Nanobody variants against a PD(D/E)XK endonuclease domain protein

The starting design was a 121-residue nanobody modelled against a PD(D/E)XK endonuclease domain-containing protein from Alphaproteobacteria. All structures and outcomes here were computed, not measured.

Target sequence: MKYYNRGIVAHLTAAIDLLDDDHLLFENIQGQGPIDIVRINIKTGEVELYDVKCDDDKRHRKRYSSEIQKKLGVKNYYVNLHKRTKRVEGKVEKL

Starting nanobody: QVQLVESGGGLVQAGGSLRLSCAASGFISGIVLMRWYRQAPGKEREWVAAIPVSSGNTYYADSVKGRFTISRDNAKNTVYLQMNSLKPEDTAVYYCNVLKQVSFPTFEQYWGQGTQVTVSA

In silico complex, binder last:
């Protein structure tokens, strides 16, 4: 998979996983910034913020949030496209 | 910066109907979700219904499905709650709520003052 397409595929994969009947999603379409997805609970109004990263690299490096992302409480959503797994807040789960 | 005014509450017999209105005014650009909540005496506020601005989808709490209908009028910036087949347990203060996108990723909520609905047996 080409580098450009992997980033977009990871974003769309995360969006599909995060979407359900109880939430709205707002996405930063091919834009810049510390947040890719806003997820809002329709009932409670709770807001979750996500930055999506492709984690298909064989090197086992952790990625660090920017200072702005930490201030805003942004969750890093790592997608491994080969393994079909996600890692959010240190927890690895199958997609 | 958004003002919400509910109206249409009152006293009604069980089995009757009421239509609530919530008019939004002020800086209303960016409203993405409009909702109704209610709070009965001595109980926590509970969600009743929601309507996203971007779609025709409507959402309801199980306790009101099939009896209540949420709708909105884009031209008047108004959301409605049609309440049919009312029961005494629907007695509550009904609140309008809106969620506004200020700018991605920032959202704000606004609440109305509420309107009383009383359903007599």
């Amino acid at each position: 998979m080409k580098y450009y397409n992997r980033g977009i595929v990871a974003h769309l994969t995360a969006a599909i996983d995060l979407l359900d009947d109880d939430h709205l999603l707002f996405e930063n379409i091919q834009g810049q910034g510390p947040i890719d997805i806003v997820r809002i609970n329709i009932k409670t109004g709770e807001v979750e913020l996500y930055d999506v990263k492709c984690d298909d690299d064989k090197r086992h490096r952790k990625r660090y949030s920017s200072e702005i992302q930490k201030k805003l409480g942004v969750k890093n959503y790592y997608v491994n496209l080969h393994k079909r797994t996600k890692r959010v807040e240190g927890k690895v789960e199958k997609l | 910066q958004v003002q919400l005014v509910e109206s249409g509450g009152g006293l009604v017999q069980a089995g009757g109907s009421l239509r609530l209105s919530c008019a939004a005014s002020g800086f209303i650009s960016g409203i993405v979700l409009m909702r109704w909540y209610r709070q009965a005496p001595g109980k926590e506020r509970e969600w009743v219904a929601a309507i996203p601005v971007s779609s025709g989808n409507t959402y309801y709490a199980d306790s009101v499905k099939g009896r209540f209908t949420i709708s909105r009028d884009n031209a008047k910036n108004t959301v409605y709650l049609q309440m049919n087949s009312l029961k005494p347990e629907d007695t509550a203060v009904y609140y309008c709520n809106v969620l506004k996108q200020v700018s991605f990723p920032t959202f704000e909520q606004y609440w109305g003052q509420g309107t009383q609905v009383t359903v007599s047996a």

Numbering runs sequentially along each chain, not by an antibody scheme. The nanobody sat across the target's strands and neighboring loops. In CDR3, Phe104 lay against target Phe26, Glu27, Asn28, Ile35 and Val38, and Phe107 covered target Phe26, Val38 and Ile40. Pro105 met target Ile35, and Leu99 met target Ile40.

In CDR1, Val32 touched target Phe26, and Leu33 touched target Leu24 and Ile42. In CDR2, Pro52 rested on target Leu24 and Tyr59 on target Ile42. The target's Ile42–Lys43 backbone formed hydrogen bonds with binder Arg35 and, at Lys43, with framework Tyr37, while framework Trp47 leaned against that lysine.

Each variant was built on and compared with the best design so far, called the reference. Mutations are all in the nanobody, and were carried forward only when a variant became the reference.

1. F104Y and P105K came first, and predicted affinity worsened. The variant could not be placed reliably on the target. Both original residues had touched target Ile35, and a new hydroxyl and positive charge may have suited that greasy surface poorly, though neither was tested alone.

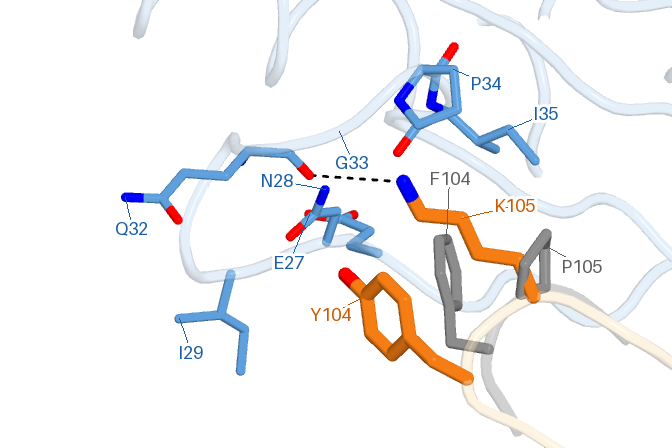
F104Y and P105K near target Glu27, Asn28 and Ile35, with old side chains gray, new ones orange and target residues blue. Only one of the repeated predictions is pictured each time, with dashes for its possible hydrogen bonds; only those that persist from model to model count as bonds in the text.

2. P52D improved predicted binding and became the reference. Asp52 touched target Leu24 as proline had, so the local contact did not explain the gain. Elsewhere, Pro105 reached target Leu49 and Leu72 and Phe107 reached target Val47, while Leu33 left target Ile42 and Phe104 left target Phe26 and Glu27.

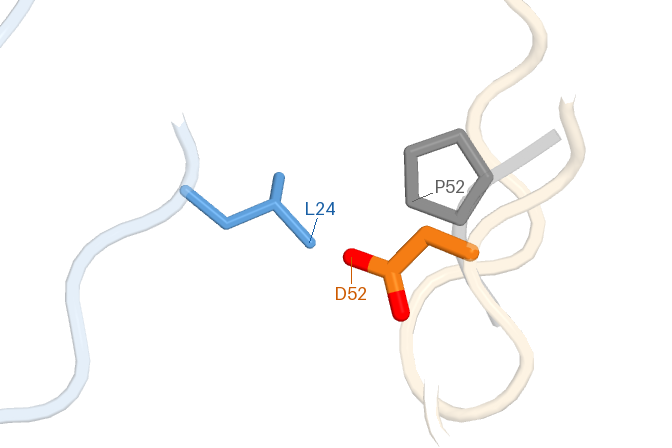
P52D beside target Leu24.

3. For R35Y with Y59L, the short version was likely much worse binding. No dependable binding arrangement emerged. Arg35 had hydrogen-bonded to the target's Ile42–Lys43 backbone, and Tyr59 had rested on target Ile42, so the pair may have disturbed the hold on that loop from two sides.

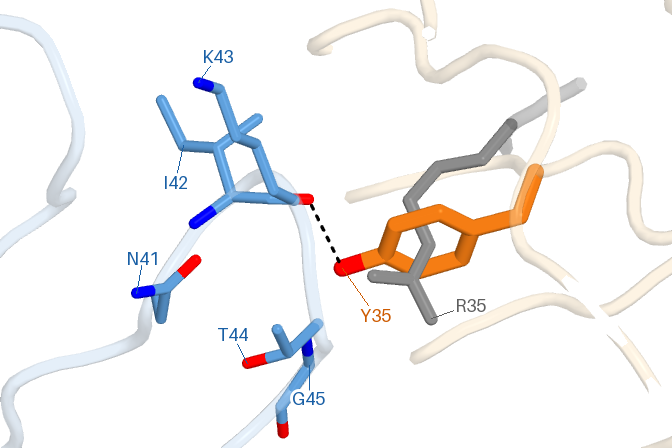
R35Y beside the target segment from Asn41 to Gly45.

4. As a result of Y59P and Q109T, predicted affinity was lost. Pro59 only grazed target Ile42, and the shorter Thr109 lost the hydrogen bond that Gln109, in CDR3, had made to the target's Thr44 backbone. Arg35 also let go of target Lys43. Renewed contacts from Leu33 and Phe104 apparently did not compensate.

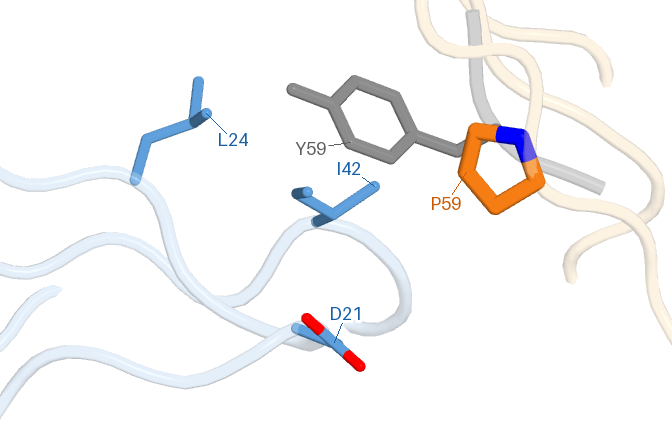
Y59P with target Asp21, Leu24 and Ile42.

5. V32I with L99M was predicted to be favorable for binding, and both entered the reference. Ile32 stayed on target Phe26, while the longer, flexible Met99 kept target Ile40 and also reached Gly45, plausibly filling that space better. Leu33 regained target Ile42, and Phe104 regained target Phe26 and Glu27. Lost contacts included Arg35's bond to target Lys43 and Asp52's hold on target Leu24.

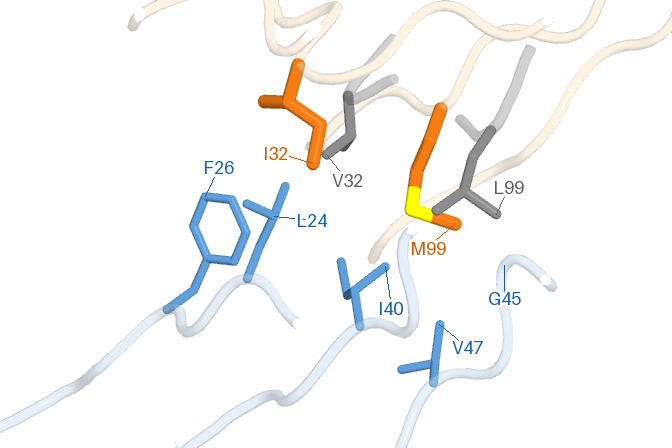
L99M and V32I with target Phe26, Ile40 and Gly45.

6. Y59D was next, and modelled affinity worsened. The aromatic ring that had rested on target Ile42 gave way to a carboxylate close to target Asp22. Lost hydrophobic contact and repulsion between the negative charges probably both contributed.

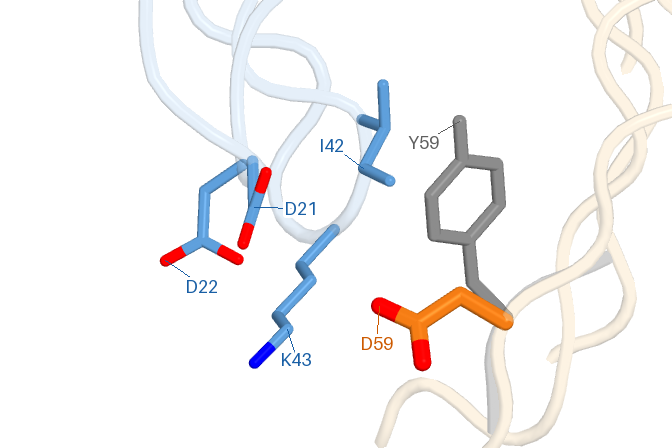
Y59D with target Asp21, Asp22, Ile42 and Lys43.

7. F107V with Q109Y greatly weakened predicted binding, leaving the nanobody's position uncertain. Phe107 had spanned target Phe26, Val38 and Ile40, a broad patch for valine to cover. Gln109 had by then been hydrogen-bonded to the target's Gly45 backbone. Either replacement could have been responsible.

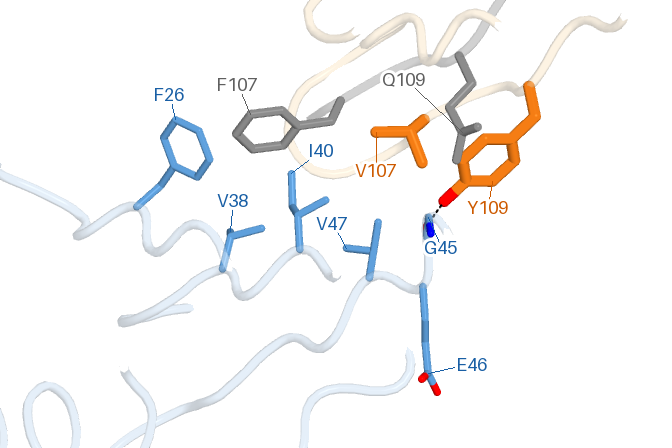
F107V and Q109Y with target Phe26, Val38, Ile40 and Gly45.

8. R35T with F107G, in short, likely bound much worse. The model found no trustworthy fit. Threonine was probably too short for Arg35's bond to the target's Ile42 backbone, and glycine offered no side chain to the hydrophobic patch that Phe107 had covered.

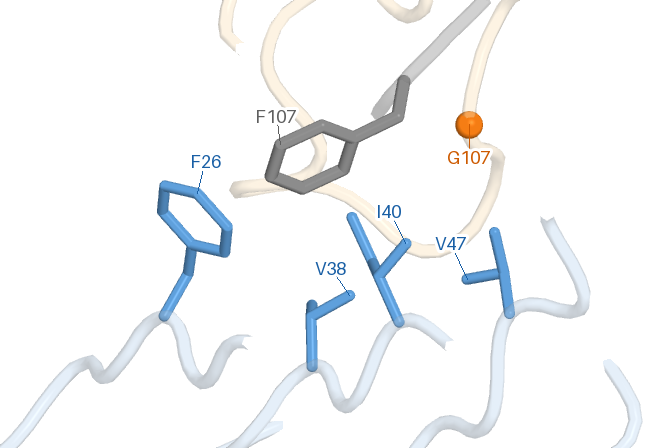
F107G with target Phe26, Val38, Ile40 and Val47, the variant laid onto the earlier design's pose.

9. With R35N, a great deal of predicted affinity was lost. Asn35 only brushed target Ile42, where arginine had bonded to the backbone. Tyr37 also lost its bond to target Lys43, and Phe104 left target Asp36. This single mutation suggested that a polar group was insufficient without arginine's reach or charge.

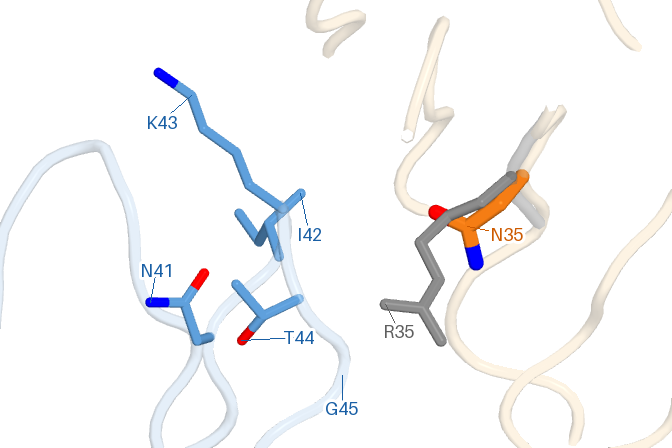
R35N beside target Asn41 to Gly45.

10. R35G was unfavorable for binding in the model. Gly35 made no lasting contact, so the bond to target Ile42 disappeared, although Gln109 settled against target Gly45. The penalty was smaller than with asparagine, perhaps because Tyr37 kept its bond to target Lys43.

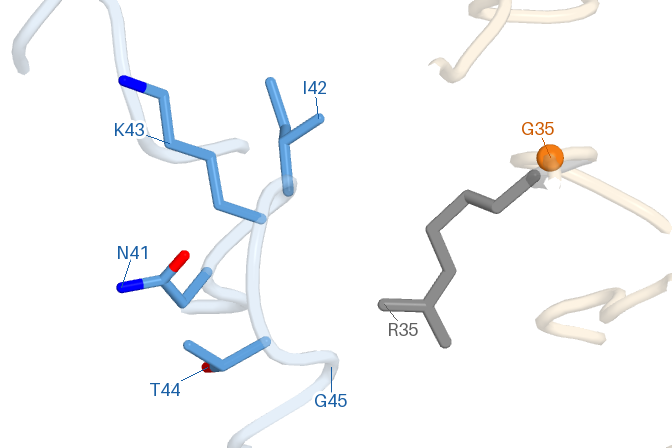
R35G beside target Asn41 to Gly45.

11. R35W and Y59L went in together, and computed affinity worsened sharply. The variant had no reliable placement. A rigid indole may have been unable to reproduce Arg35's bond to the target's Ile42 backbone, but Tyr59's ring was removed from the same target residue, so the causes could not be separated.

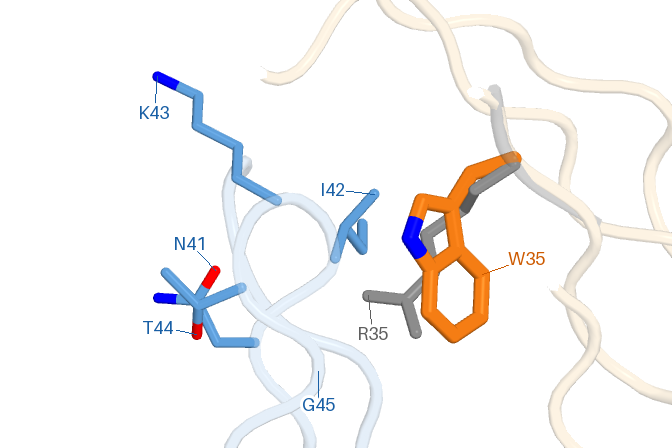
R35W beside target Asn41 to Gly45, the variant laid onto the earlier design's pose.

12. F104S weakened predicted binding. Phenylalanine had lain against target Phe26 to Asn28, Ile35, Asp36 and Val38, whereas the small, polar serine held none of them. Phe107 left target Phe26, and Leu33 left target Ile42. New contacts, including Pro105 with target Leu49 and Leu72, apparently could not replace the ring.

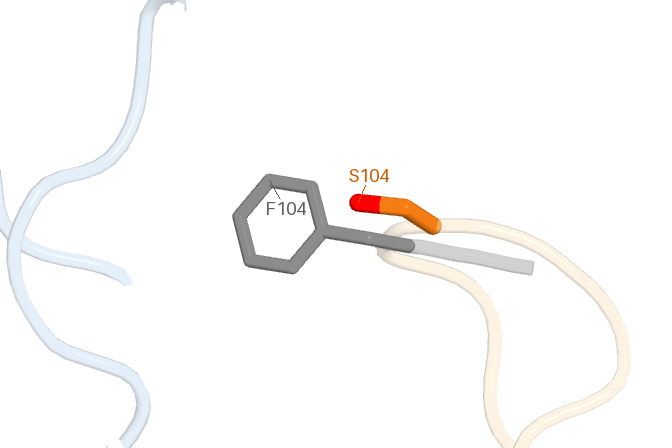
F104S, with the old binder laid onto the new pose and no target residue close enough to draw.

13. The short version for F104N was likely far worse binding. Asn104 also failed to stay on the target, and Phe107 again left target Phe26, while Pro105 reached target Leu72. This supported a need for a large nonpolar group at 104, though the contacts did not explain why asparagine fared worse than serine.

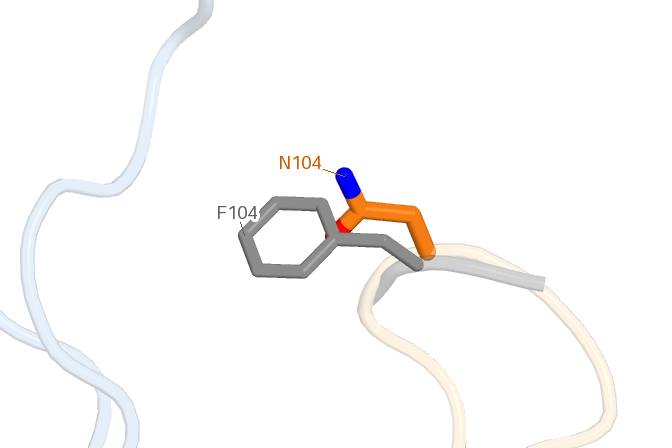
F104N, with the old binder laid onto the new pose and no target residue within drawing range.

14. I32V and P105V resulted in a loss of predicted affinity. Val32 still touched target Phe26, and Val105 kept target Ile35 and added Leu49. Asp52 gained target Leu24 and Phe107 gained target Val47, while Phe104 lost target Asp36. These contacts offered no clear explanation, although removing proline may have loosened CDR3.

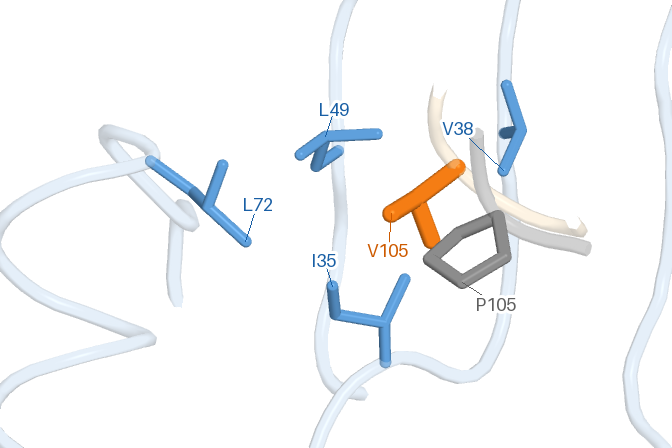
P105V with target Ile35, Val38, Leu49 and Leu72.

15. A50V with F107L was predicted to be highly unfavorable for binding, and no credible arrangement was found. Ala50, in CDR2, had only skimmed target Ile42. Leucine kept position 107 hydrophobic but lacked the flat ring that had covered target Phe26, Val38 and Ile40. That may have mattered, as may the added bulk at 50.

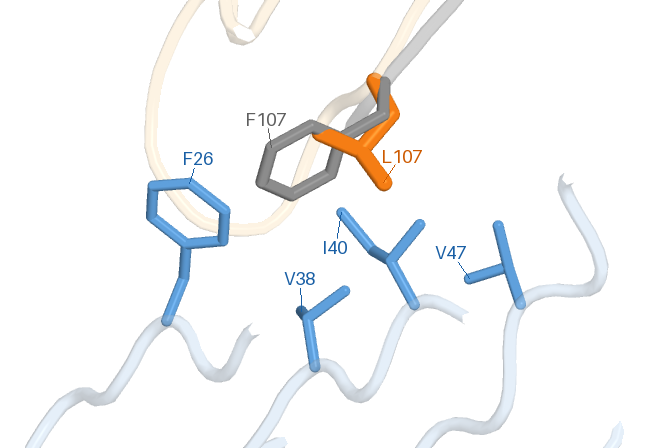
F107L with target Phe26, Val38, Ile40 and Val47.

16. Q101V and F104Y followed, and predicted affinity worsened. Val101 lost glutamine's marginal contact with target Phe26, and Tyr104 kept only target Val38 from phenylalanine's broad footprint. Phe107 traded target Phe26 for Val47, and Pro105 reached target Leu49 and Leu72. The hydroxyl may have displaced the ring, but its effect was not isolated.

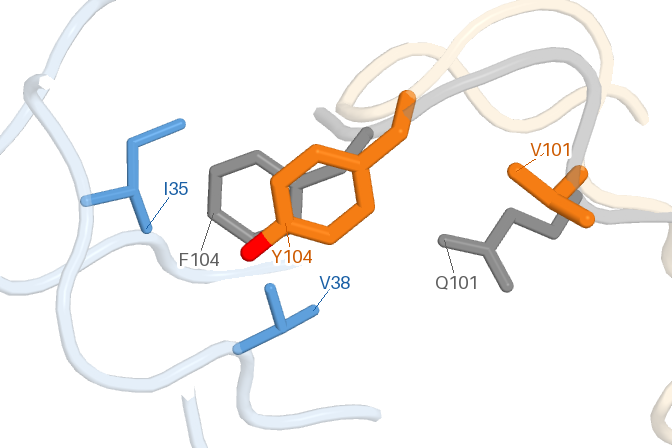
F104Y and Q101V with target Ile35 and Val38, the old binder laid onto the new pose.

17. D52T with M99L greatly weakened modelled binding. Thr52 sat more firmly on target Leu24 than aspartate had, but Leu99 kept target Ile40 without reaching Gly45. Phe104 came away from target Phe26, Glu27 and Asn28, while Pro105 and Phe107 gained contacts around target Val47, Leu49 and Leu72. Losing methionine may have contributed by shifting CDR3.

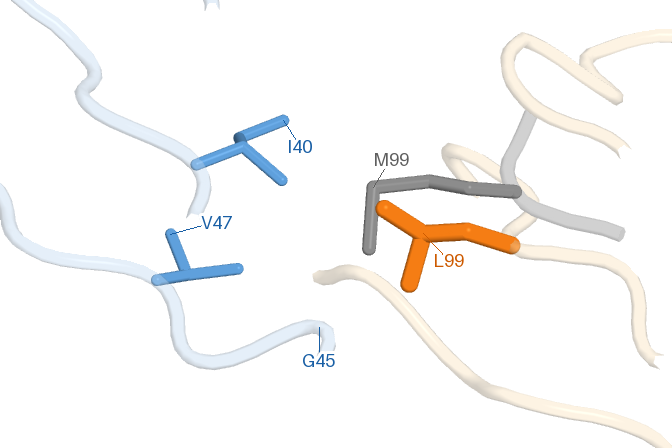
M99L with target Ile40, Gly45 and Val47.

18. For I32V alone, the short version was likely no change. Valine touched target Phe26 as isoleucine had, and Asp52 regained target Leu24. The extra carbon thus seemed dispensable, which pointed to L99M for the gain in variant 5 and to P105V for the loss in variant 14. The reference kept Ile32.

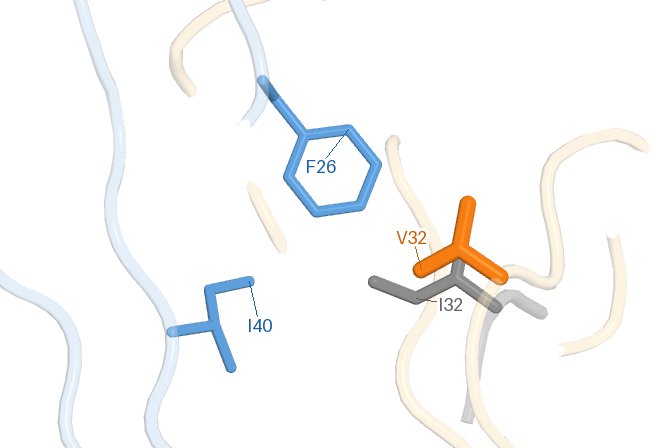
I32V with target Phe26 and Ile40.

19. As a result of A50P and D52V, predicted affinity was gained, and this variant became the reference. Ala50 and Asp52 had made only glancing contacts. Pro50 now rested on target Ile42 and Val52 bridged target Leu24 and Ile42, plausibly a better match for those nonpolar side chains. Arg35 moved its backbone hydrogen bond from target Ile42 to Thr44, Tyr37 added one to target Thr44, and Tyr59 added one to target Asp21. Neither mutation could be credited alone.

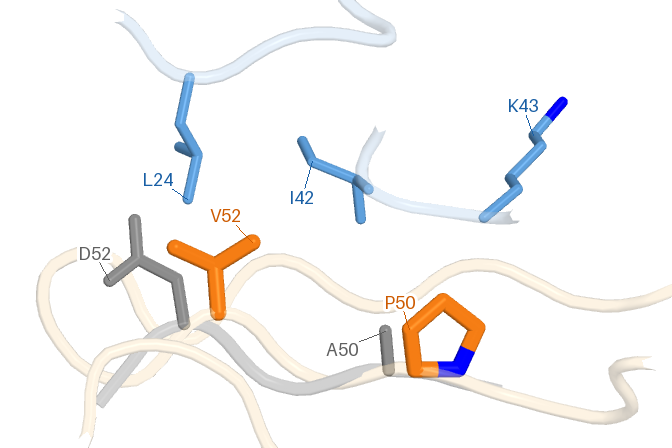
D52V and A50P with target Leu24, Ile42 and Lys43.

Variant 19 was the best design overall, differing from the start by V32I, A50P, P52V and L99M. It was predicted to bind far better than the starting nanobody, with moderate confidence in the modelled interface.

Final nanobody: QVQLVESGGGLVQAGGSLRLSCAASGFISGIILMRWYRQAPGKEREWVAPIVVSSGNTYYADSVKGRFTISRDNAKNTVYLQMNSLKPEDTAVYYCNVMKQVSFPTFEQYWGQGTQVTVSA

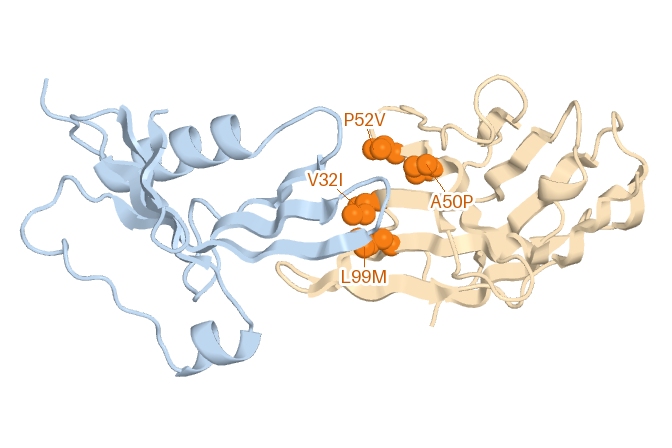
The whole final complex, with the target pale blue, the binder pale orange and side chains that differ from the start as orange spheres.

On the target's hydrophobic surface around Phe26, Ile35, Val38 and Ile40, the predictions favored phenylalanine at binder positions 104 and 107, with proline at 105. They favored methionine at 99, reaching target Ile40 and Gly45, and accepted either valine or isoleucine at 32. Around target Leu24 and Ile42, they favored the compact nonpolar pair Pro50 and Val52, alongside Tyr59. The target backbone from Lys43 to Gly45 called for hydrogen-bonding partners, supplied by binder Arg35, Tyr37 and Gln109.

The predictions argued against replacing binder Arg35, putting small polar residues at 104, or placing an acid at 59 near target Asp22. Every variant that shrank Phe107 also fared much worse, although each carried a second mutation. Overall, the models favored broad aromatic cover of the target's hydrophobic strands, together with close nonpolar contact and backbone hydrogen bonds at its Ile42 loop.